Mutating an antibody Fv against Prosthecochloris acylphosphatase

The target was acylphosphatase from Prosthecochloris, possibly a single domain of the protein: MEKRVRAEVSGRVQGVGFRMFIFQKAIRLGLVGQVGNLDNGNVAIDVQGSEELVTKLLEAAHSGPPAATVSDITVQPLPLDMAVRDFIITA

The starting binder was an antibody Fv of 226 residues: VH: QVQLVQSGAEVKKPGASVKVSCKASGYDFLFAYIHWVRQAPGQGLEWMGYIAVYSGNPKYNEKFKGKATMTSDTSASTAYMELSSLRSDDTAVYYCARLDPETFGFEYWGQGTTVTVSS VL: DIVMTQSPSTLSASVGDRVTITCKASQSVSNNLAWYQQKPGKAPKLLISDASTLQSGVPSRFSGSGSGTEFTLTISSLQPDDFATYFCQQYKDLPFTFGQGTKLEIK

Predicted complex (target, then binder):
Amino acid sequence: MEKRVRAEVSGRVQGVGFRMFIFQKAIRLGLVGQVGNLDNGNVAIDVQGSEELVTKLLEAAHSGPPAATVSDITVQPLPLDMAVRDFIITA
Amino acid sequence: QVQLVQSGAEVKKPGASVKVSCKASGYDFLFAYIHWVRQAPGQGLEWMGYIAVYSGNPKYNEKFKGKATMTSDTSASTAYMELSSLRSDDTAVYYCARLDPETFGFEYWGQGTTVTVSS
Amino acid sequence: DIVMTQSPSTLSASVGDRVTITCKASQSVSNNLAWYQQKPGKAPKLLISDASTLQSGVPSRFSGSGSGTEFTLTISSLQPDDFATYFCQQYKDLPFTFGQGTKLEIK
């Protein structure tokens, strides 16, 4: 089943390799979407793919890369967007 | 250590084409975005586009659509840019560069490839 | 496209001087701005990212400031190695765009 979510990750998550960590994991899982920094210091993940693989990405996001400290992740469902064909990092 | 090594200088006549290569090492090429930037003689820098290696999908600056074709060969860890229908105003140094996803700056650059188009 | 405009186009200065180069964007680029140094015959070298973050190995006499539409690069005490051309570049939106450059010449 295809699923799309927006996750907002809070904690010490900017400037610690978090976006690259998510990008690499998403590519290896075959997911599409994007990850970027928010002005409030959080990281936003917009990810789409099979429910199983989206869940695996969100599980990885809770751990993050070694330099990160994740304090919370909030998740919202989003409508599917079948025009999205890549996973990108935004600034 | 990331390193980008480009093919050598080219001299072409108007109407010809040229293919510039950019061989990457010291980083996992699959995750790379390889960007191309041109610099005409005595001029500034102009972003031309990129190739996303994992997908093979290019993204072009609209100015260079139809002029440039960007590709990659993952097995050779090499990105390519082909310029078609060369004109004298295509004379420039062409750089490949890698964006560092943490800093979002172009931290790594090839040495540049001079393409000279003269009749 | 976001137009990046640098001033001045050419700057003459002496070793030991403090210099400031400005860069203005035609619309907000938030903090998504980089500064590069380029010497003749060489590829650009990244000095600063995120408007103010100094890259590893870049001397501390270089600093960046600003956000939104106006940015500055400051060299607090010029050294002989600093005479070069400097470019700003926005990476907020595609296409990425560079300023036209500022040539820093010895007086």

Binder residues are marked HC for the heavy chain or LC for the light chain, and residues without a chain label belong to the target. Numbering runs sequentially along each chain and follows no antibody scheme. All structures and binding outcomes described here were computed, and none was measured.

The site comprised a helical surface bearing R19, M20, F23, Q24, I27 and R28, a strand from F87 to T90 flanked by D86 and A91, and a loop around G15 and V16. In the starting model, HC F31 in CDR-H1 lay across F23, Q24, I27 and R28. HC Y33 also met F23, as did HC Y54 in CDR-H2, and both tyrosines hydrogen-bonded to the F87 backbone. HC S55 and HC N57 hydrogen-bonded to D86. In CDR-H3, HC P101 touched M20, HC E102 reached the G15 loop, and HC F104 covered I89, T90 and A91. LC Y91 rested against A91. Each trial was made from, and compared with, the current lead, meaning the best design up to that point.

Trial 1 made the mutation HC P101L in CDR-H3, and predicted affinity was lower. The proline had rested against M20. Leucine is a reasonable chemical partner for methionine, but replacing proline also frees the backbone, and this variant could not be placed reliably on the target. The contacts therefore offered no explanation, and the starting design remained the current lead.

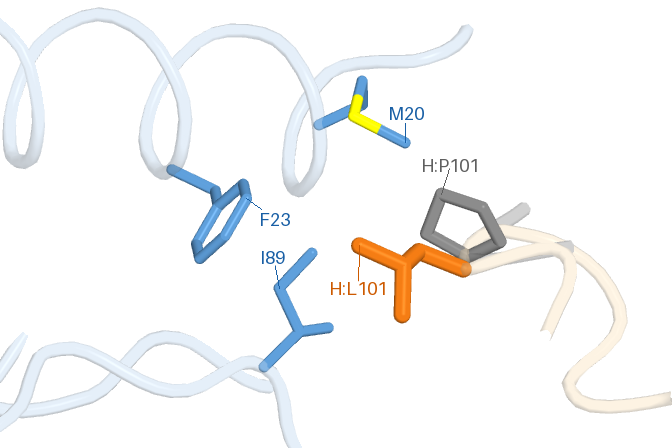
HC P101L is shown with the old side chain in gray, the new one in orange, and target residues M20, F23 and I89 in blue. The close-ups each come from a single predicted structure, whose polar contacts are dashed; some don't hold up in repeat predictions, and the text doesn't count them.

Trial 2 combined HC P101F with HC F104W and also gave lower predicted affinity. Both mutations enlarged CDR-H3 side chains, one facing M20 and the other facing I89, T90 and A91. The added bulk may have been hard to accommodate, but the model settled on no dependable arrangement, and the effects of the two could not be separated. Neither was kept.

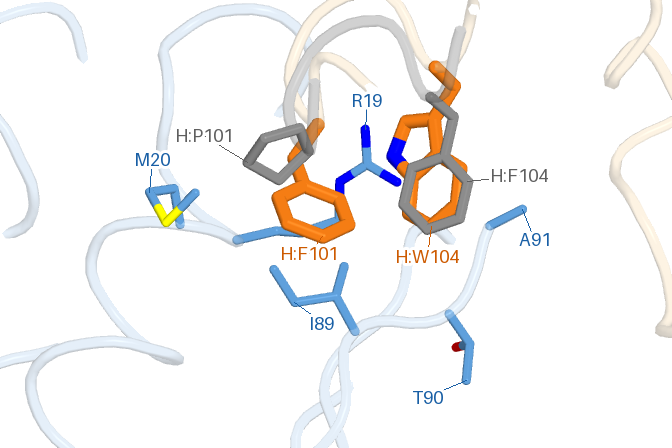
HC P101F and HC F104W appear with target residues R19, M20, I89, T90 and A91.

In trial 3, HC Y54H and HC E102D together gave higher predicted affinity. HC Y54 had lain against F23, I27 and D86 while hydrogen-bonding to the F87 backbone. Histidine kept the contacts with F23 and I27 and hydrogen-bonded to D86 instead. Its smaller ring can lie on a nonpolar surface while offering an NH to a carboxylate, which plausibly suited this boundary between hydrophobic and acidic residues.

HC E102 had touched G15, hydrogen-bonded to the backbone of G15 and V16, and bonded through its own backbone to R19. Aspartate, with the same charge and one less methylene, bonded to the G17 backbone instead. Elsewhere, LC S30 gained a hydrogen bond to D39. Neither mutation could be credited alone, and both were carried forward in the current lead.

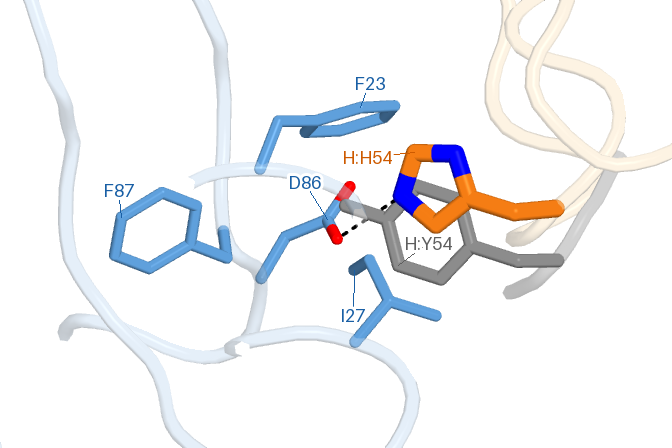
HC Y54H is shown among target residues F23, I27, D86 and F87.

Trial 4 introduced HC F104L, and predicted affinity was much lower. In the current lead, the phenylalanine lay against R19 as well as I89, T90 and A91, bridging helix and strand. Leucine is also hydrophobic, but lacks a broad, flat face. The variant had no trustworthy placement, so it is only an inference that the size and shape of the ring mattered. Phenylalanine was retained.

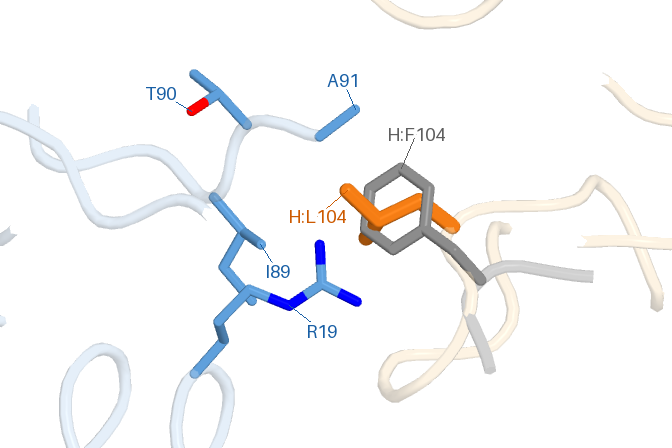
HC F104L is drawn beside target residues R19, I89, T90 and A91.

Trial 5 paired HC D28K with HC F31G in CDR-H1, and predicted affinity fell sharply. HC D28 had made no lasting contact with the target, whereas HC F31 had covered F23, Q24, I27 and R28. Glycine removes that ring and loosens the backbone, a likely source of the loss. The charge reversal may have contributed too, and the modelled complex was too uncertain to distinguish them. The pair was dropped.

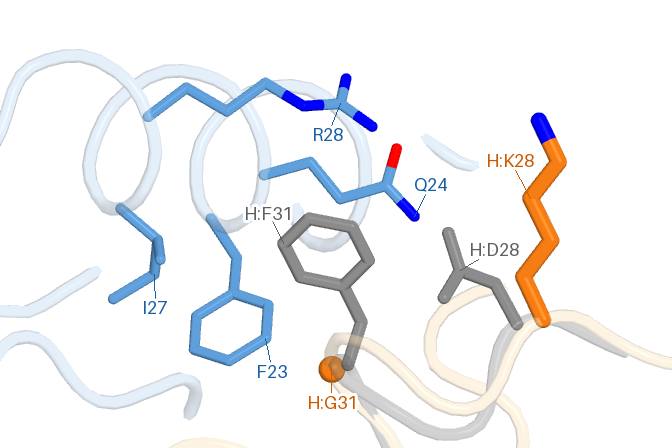
HC F31G and HC D28K are laid onto the earlier design's pose, with target residues F23, Q24, I27 and R28.

With HC N57H and HC F104G, trial 6 had much lower predicted affinity than the current lead. The asparagine in CDR-H2 had hydrogen-bonded to D86, and histidine would present its donors with a different geometry. Glycine left no side chain to cover R19 and the end of the strand. No reliable new contacts emerged. Given trial 4, losing the phenylalanine could have been enough, although this pair did not isolate it.

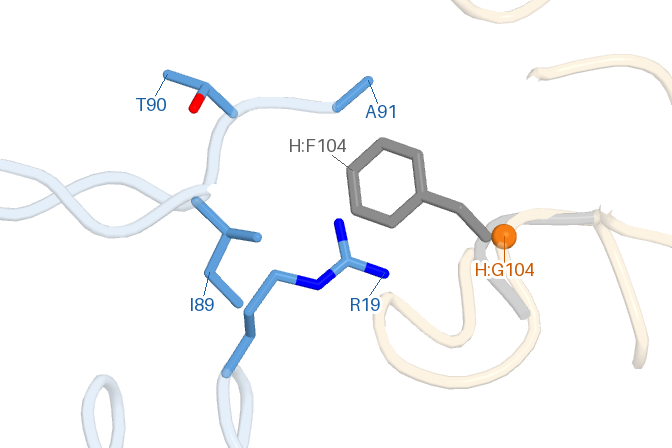
HC F104G is shown with target residues R19, I89, T90 and A91.

Trial 7 tested HC H54W alone, and predicted affinity was far lower. Histidine had combined contact with F23 and I27 with a hydrogen bond to D86. Tryptophan also has a ring NH, but carries it at a different position on a much larger frame. It may have been unable to serve both roles, though no secure binding geometry was available to confirm this. Histidine stayed.

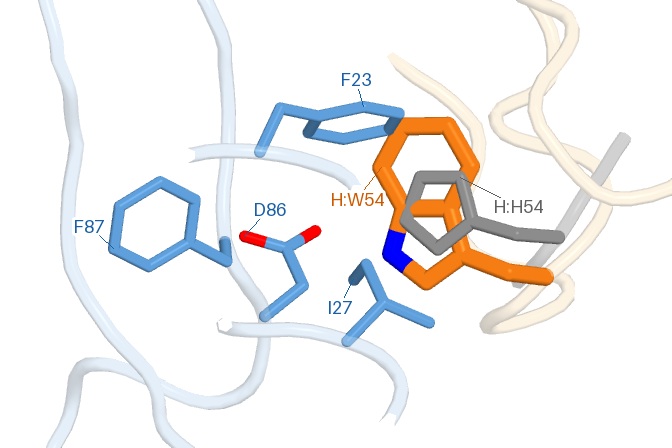
HC H54W appears beside target residues F23, I27, D86 and F87.

HC Y33T and HC H54F followed in trial 8, lowering predicted affinity by a large margin. HC Y33 had leaned on F23, which the short threonine might struggle to reach. Phenylalanine at HC position 54 preserved a ring for F23 and I27 but had no side-chain donor for D86. Either loss could have mattered, and the variant's position on the target was unresolved. Both mutations were discarded.

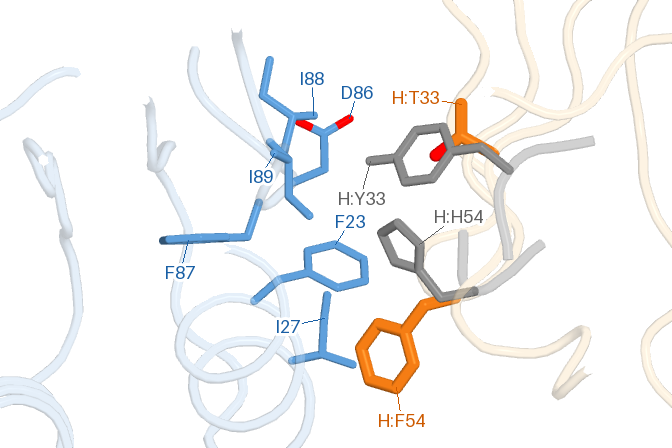
HC H54F and HC Y33T are drawn with target residues F23, I27, D86, F87, I88 and I89.

Trial 9 changed both chains, with HC F104A and LC S30Y, and predicted affinity was again much lower. Alanine reduced the side chain between R19 and the strand to a methyl group. In CDR-L1, a bulky tyrosine replaced the serine that had hydrogen-bonded to D39. The model gave no dependable view of either new residue. The result fitted a need for phenylalanine at HC position 104, but said little about the LC mutation alone.

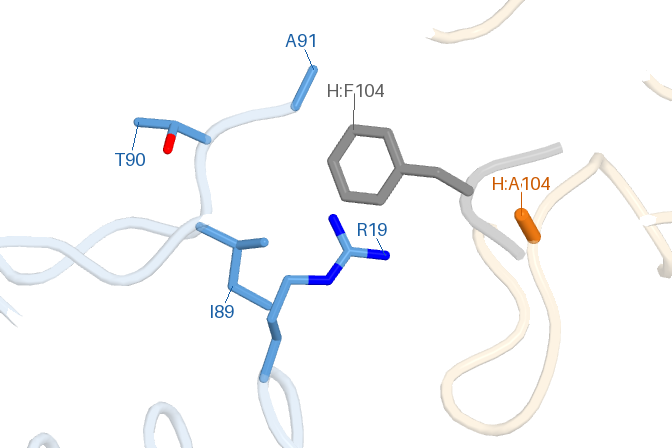
HC F104A is shown next to target residues R19, I89, T90 and A91.

In trial 10, HC P101W produced a large drop in predicted affinity. The compact proline beside M20 became the largest aromatic residue, and the Fv could no longer be positioned with confidence. A rigid indole may have been too big for the space between CDR-H3 and the helix. The current lead was unchanged.

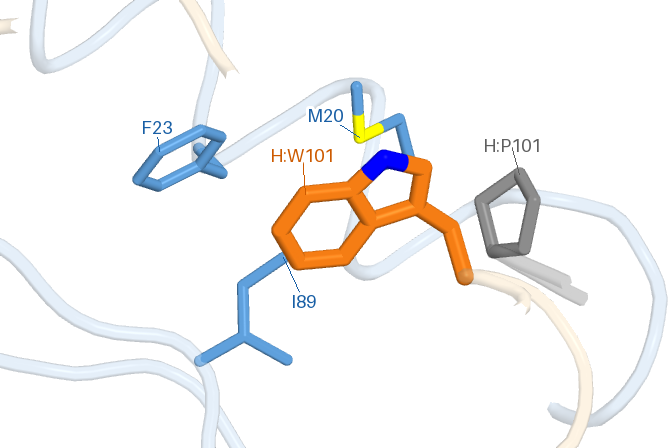
HC P101W appears with target residues M20, F23 and I89.

Trial 11 brought together HC S55P and HC D102W, and predicted affinity came out far lower. The serine had hydrogen-bonded to D86 and the aspartate to the G17 backbone. Proline has no hydroxyl and restricts loop shape, while tryptophan cannot accept a backbone hydrogen bond as a carboxylate does. Either mutation could have disrupted a polar attachment, but the new contacts were uncertain. Neither went forward.

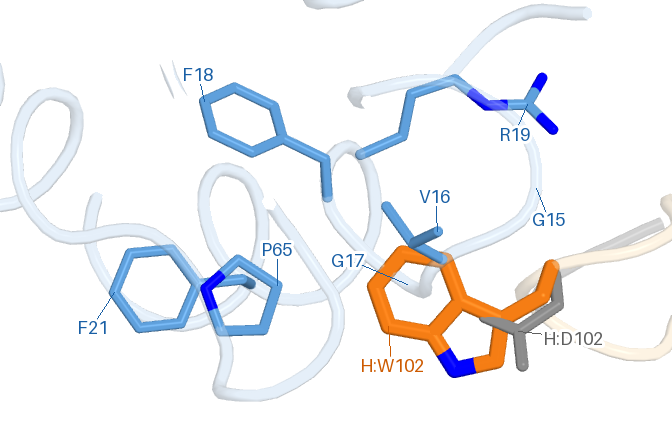
HC D102W is laid onto the earlier design's pose, with target residues including G15, V16, G17 and R19.

For trial 12, the mutations were HC D28E and HC H54M, and predicted affinity was much lower. The first preserved the charge of a residue without a persistent target contact. The second exchanged the histidine facing F23, I27 and D86 for a flexible side chain with no hydrogen-bond donor. That made HC H54M the likelier cause, although it was not tested alone and no reliable complex was obtained. The pair was set aside.

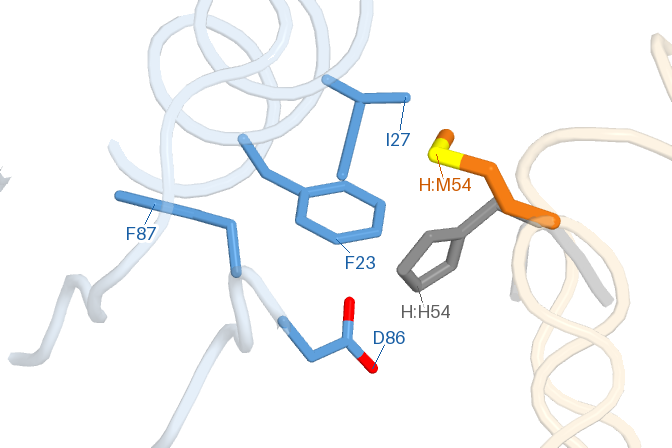
HC H54M is laid onto the earlier design's pose beside target residues F23, I27, D86 and F87.

Trial 13 made HC P101L in the current lead, and predicted affinity was much higher. Where proline had touched only M20, leucine reached M20, F23 and I89. Its branched nonpolar side chain appeared to fill a hydrophobic space between helix and strand, with less bulk than the aromatic residues tried there. The mutation joined the current lead.

The same mutation had lowered predicted affinity in trial 1. The backgrounds differed only by HC Y54H and HC E102D, so the computed benefit depended on one or both of them. They may have altered how the loops sat on the target, though the contacts did not establish a mechanism. A rejected mutation can thus deserve another test after nearby residues change.

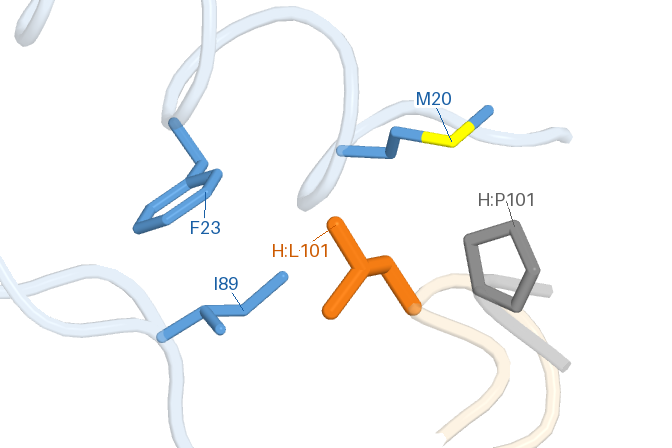
HC P101L is drawn among target residues M20, F23 and I89.

Trial 14 added HC V53P and HC F104L, which left predicted affinity far lower. HC V53 had no stable contact with the target, but proline there could have distorted CDR-H2 beside HC H54. HC F104L again removed the ring lying against R19, I89, T90 and A91, a change that had been costly alone in an earlier background. The variant's binding mode was unclear, and neither mutation was kept.

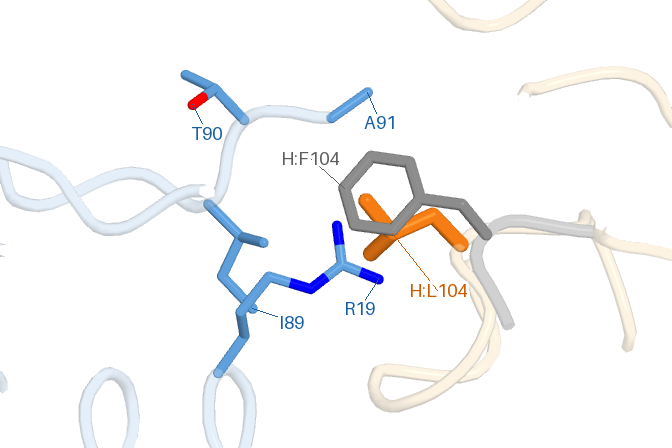
HC F104L appears alongside target residues R19, I89, T90 and A91.

HC S55G was the sole mutation in trial 15, and predicted affinity dropped steeply. Serine had hydrogen-bonded to D86, whereas glycine made no consistent target contact. This suggested that the small hydroxyl was an important partner for the carboxylate, although extra flexibility in CDR-H2 could also have contributed. Serine was retained.

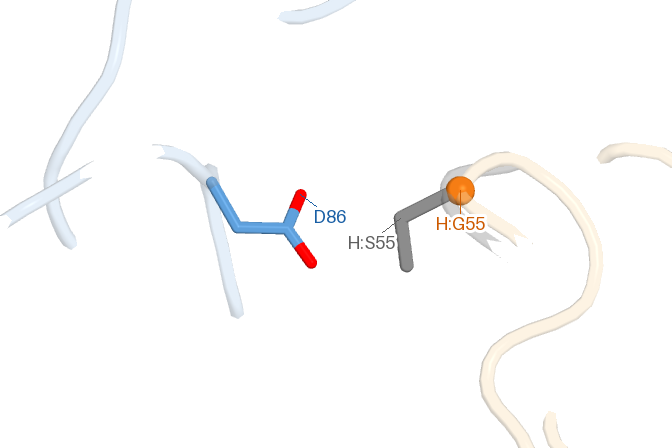
HC S55G is shown with target residue D86.

Trial 16 combined HC A32Y in CDR-H1 with LC T53S in CDR-L2, and predicted affinity was much lower. Neither original residue had engaged the target steadily. The new serine did not either, and the tyrosine only grazed M20 and Q24. Meanwhile, HC F31 lost its contact with F23, HC Y33 lost its contact with I89, and HC N57 lost its hydrogen bond to D86. The larger side chain may have displaced its neighbours, though an LC effect could not be excluded. Both mutations were rejected.

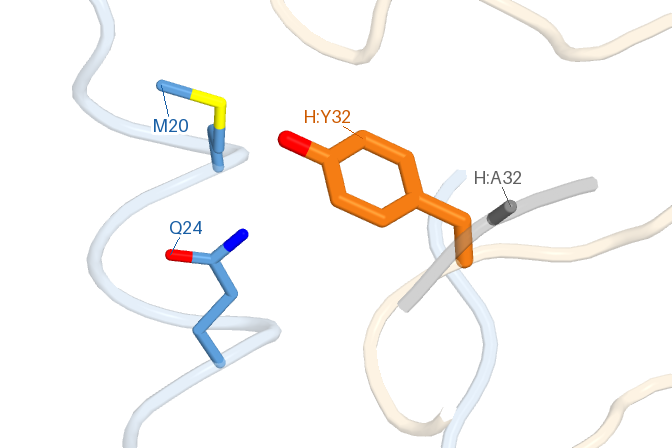
HC A32Y is drawn with target residues M20 and Q24.

The best design overall came from trial 13 and carried HC Y54H, HC P101L and HC E102D: VH: QVQLVQSGAEVKKPGASVKVSCKASGYDFLFAYIHWVRQAPGQGLEWMGYIAVHSGNPKYNEKFKGKATMTSDTSASTAYMELSSLRSDDTAVYYCARLDLDTFGFEYWGQGTTVTVSS VL: DIVMTQSPSTLSASVGDRVTITCKASQSVSNNLAWYQQKPGKAPKLLISDASTLQSGVPSRFSGSGSGTEFTLTISSLQPDDFATYFCQQYKDLPFTFGQGTKLEIK

Its predicted affinity was much higher than that of the starting Fv, and its interface was modelled with confidence. In this complex, HC H54 hydrogen-bonded to both D86 and the F87 backbone. HC D102 lay against G15 and G17, bonded to the G17 backbone, and used its own backbone to bond to R19. LC Y91 still touched A91, but the bond from LC S30 to D39 was not among the final contacts.

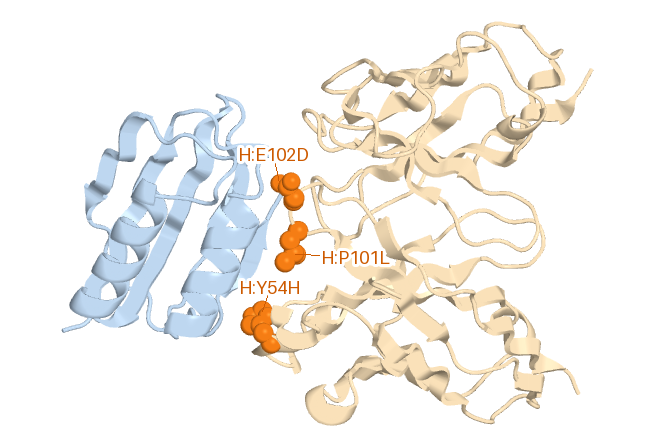
The whole final complex is shown with the target in pale blue, the binder in pale orange, and side chains that differ from the start as orange spheres.

Against this target, the predictions favor well-fitted hydrophobic coverage of the helix and strand. That means aromatic rings at HC F31 and HC Y33 around F23, phenylalanine at HC position 104 across R19 and I89 to A91, and leucine at HC position 101 between M20, F23 and I89. The leucine was favored only alongside HC H54 and HC D102. Around this core, the predictions favor compact polar residues: HC H54, HC S55 and HC N57 to hydrogen-bond with D86, and HC D102 to meet the backbone of the G15 to G17 loop.

The clearest changes to avoid, each unfavorable alone in the models, are leucine at HC position 104, tryptophan at HC position 54 or 101, and glycine at HC position 55. Paired mutations argue less directly against stripping the CDR-H1 rings, placing a residue with no side-chain donor at HC position 54, or adding bulk at HC positions 32, 102 and 104.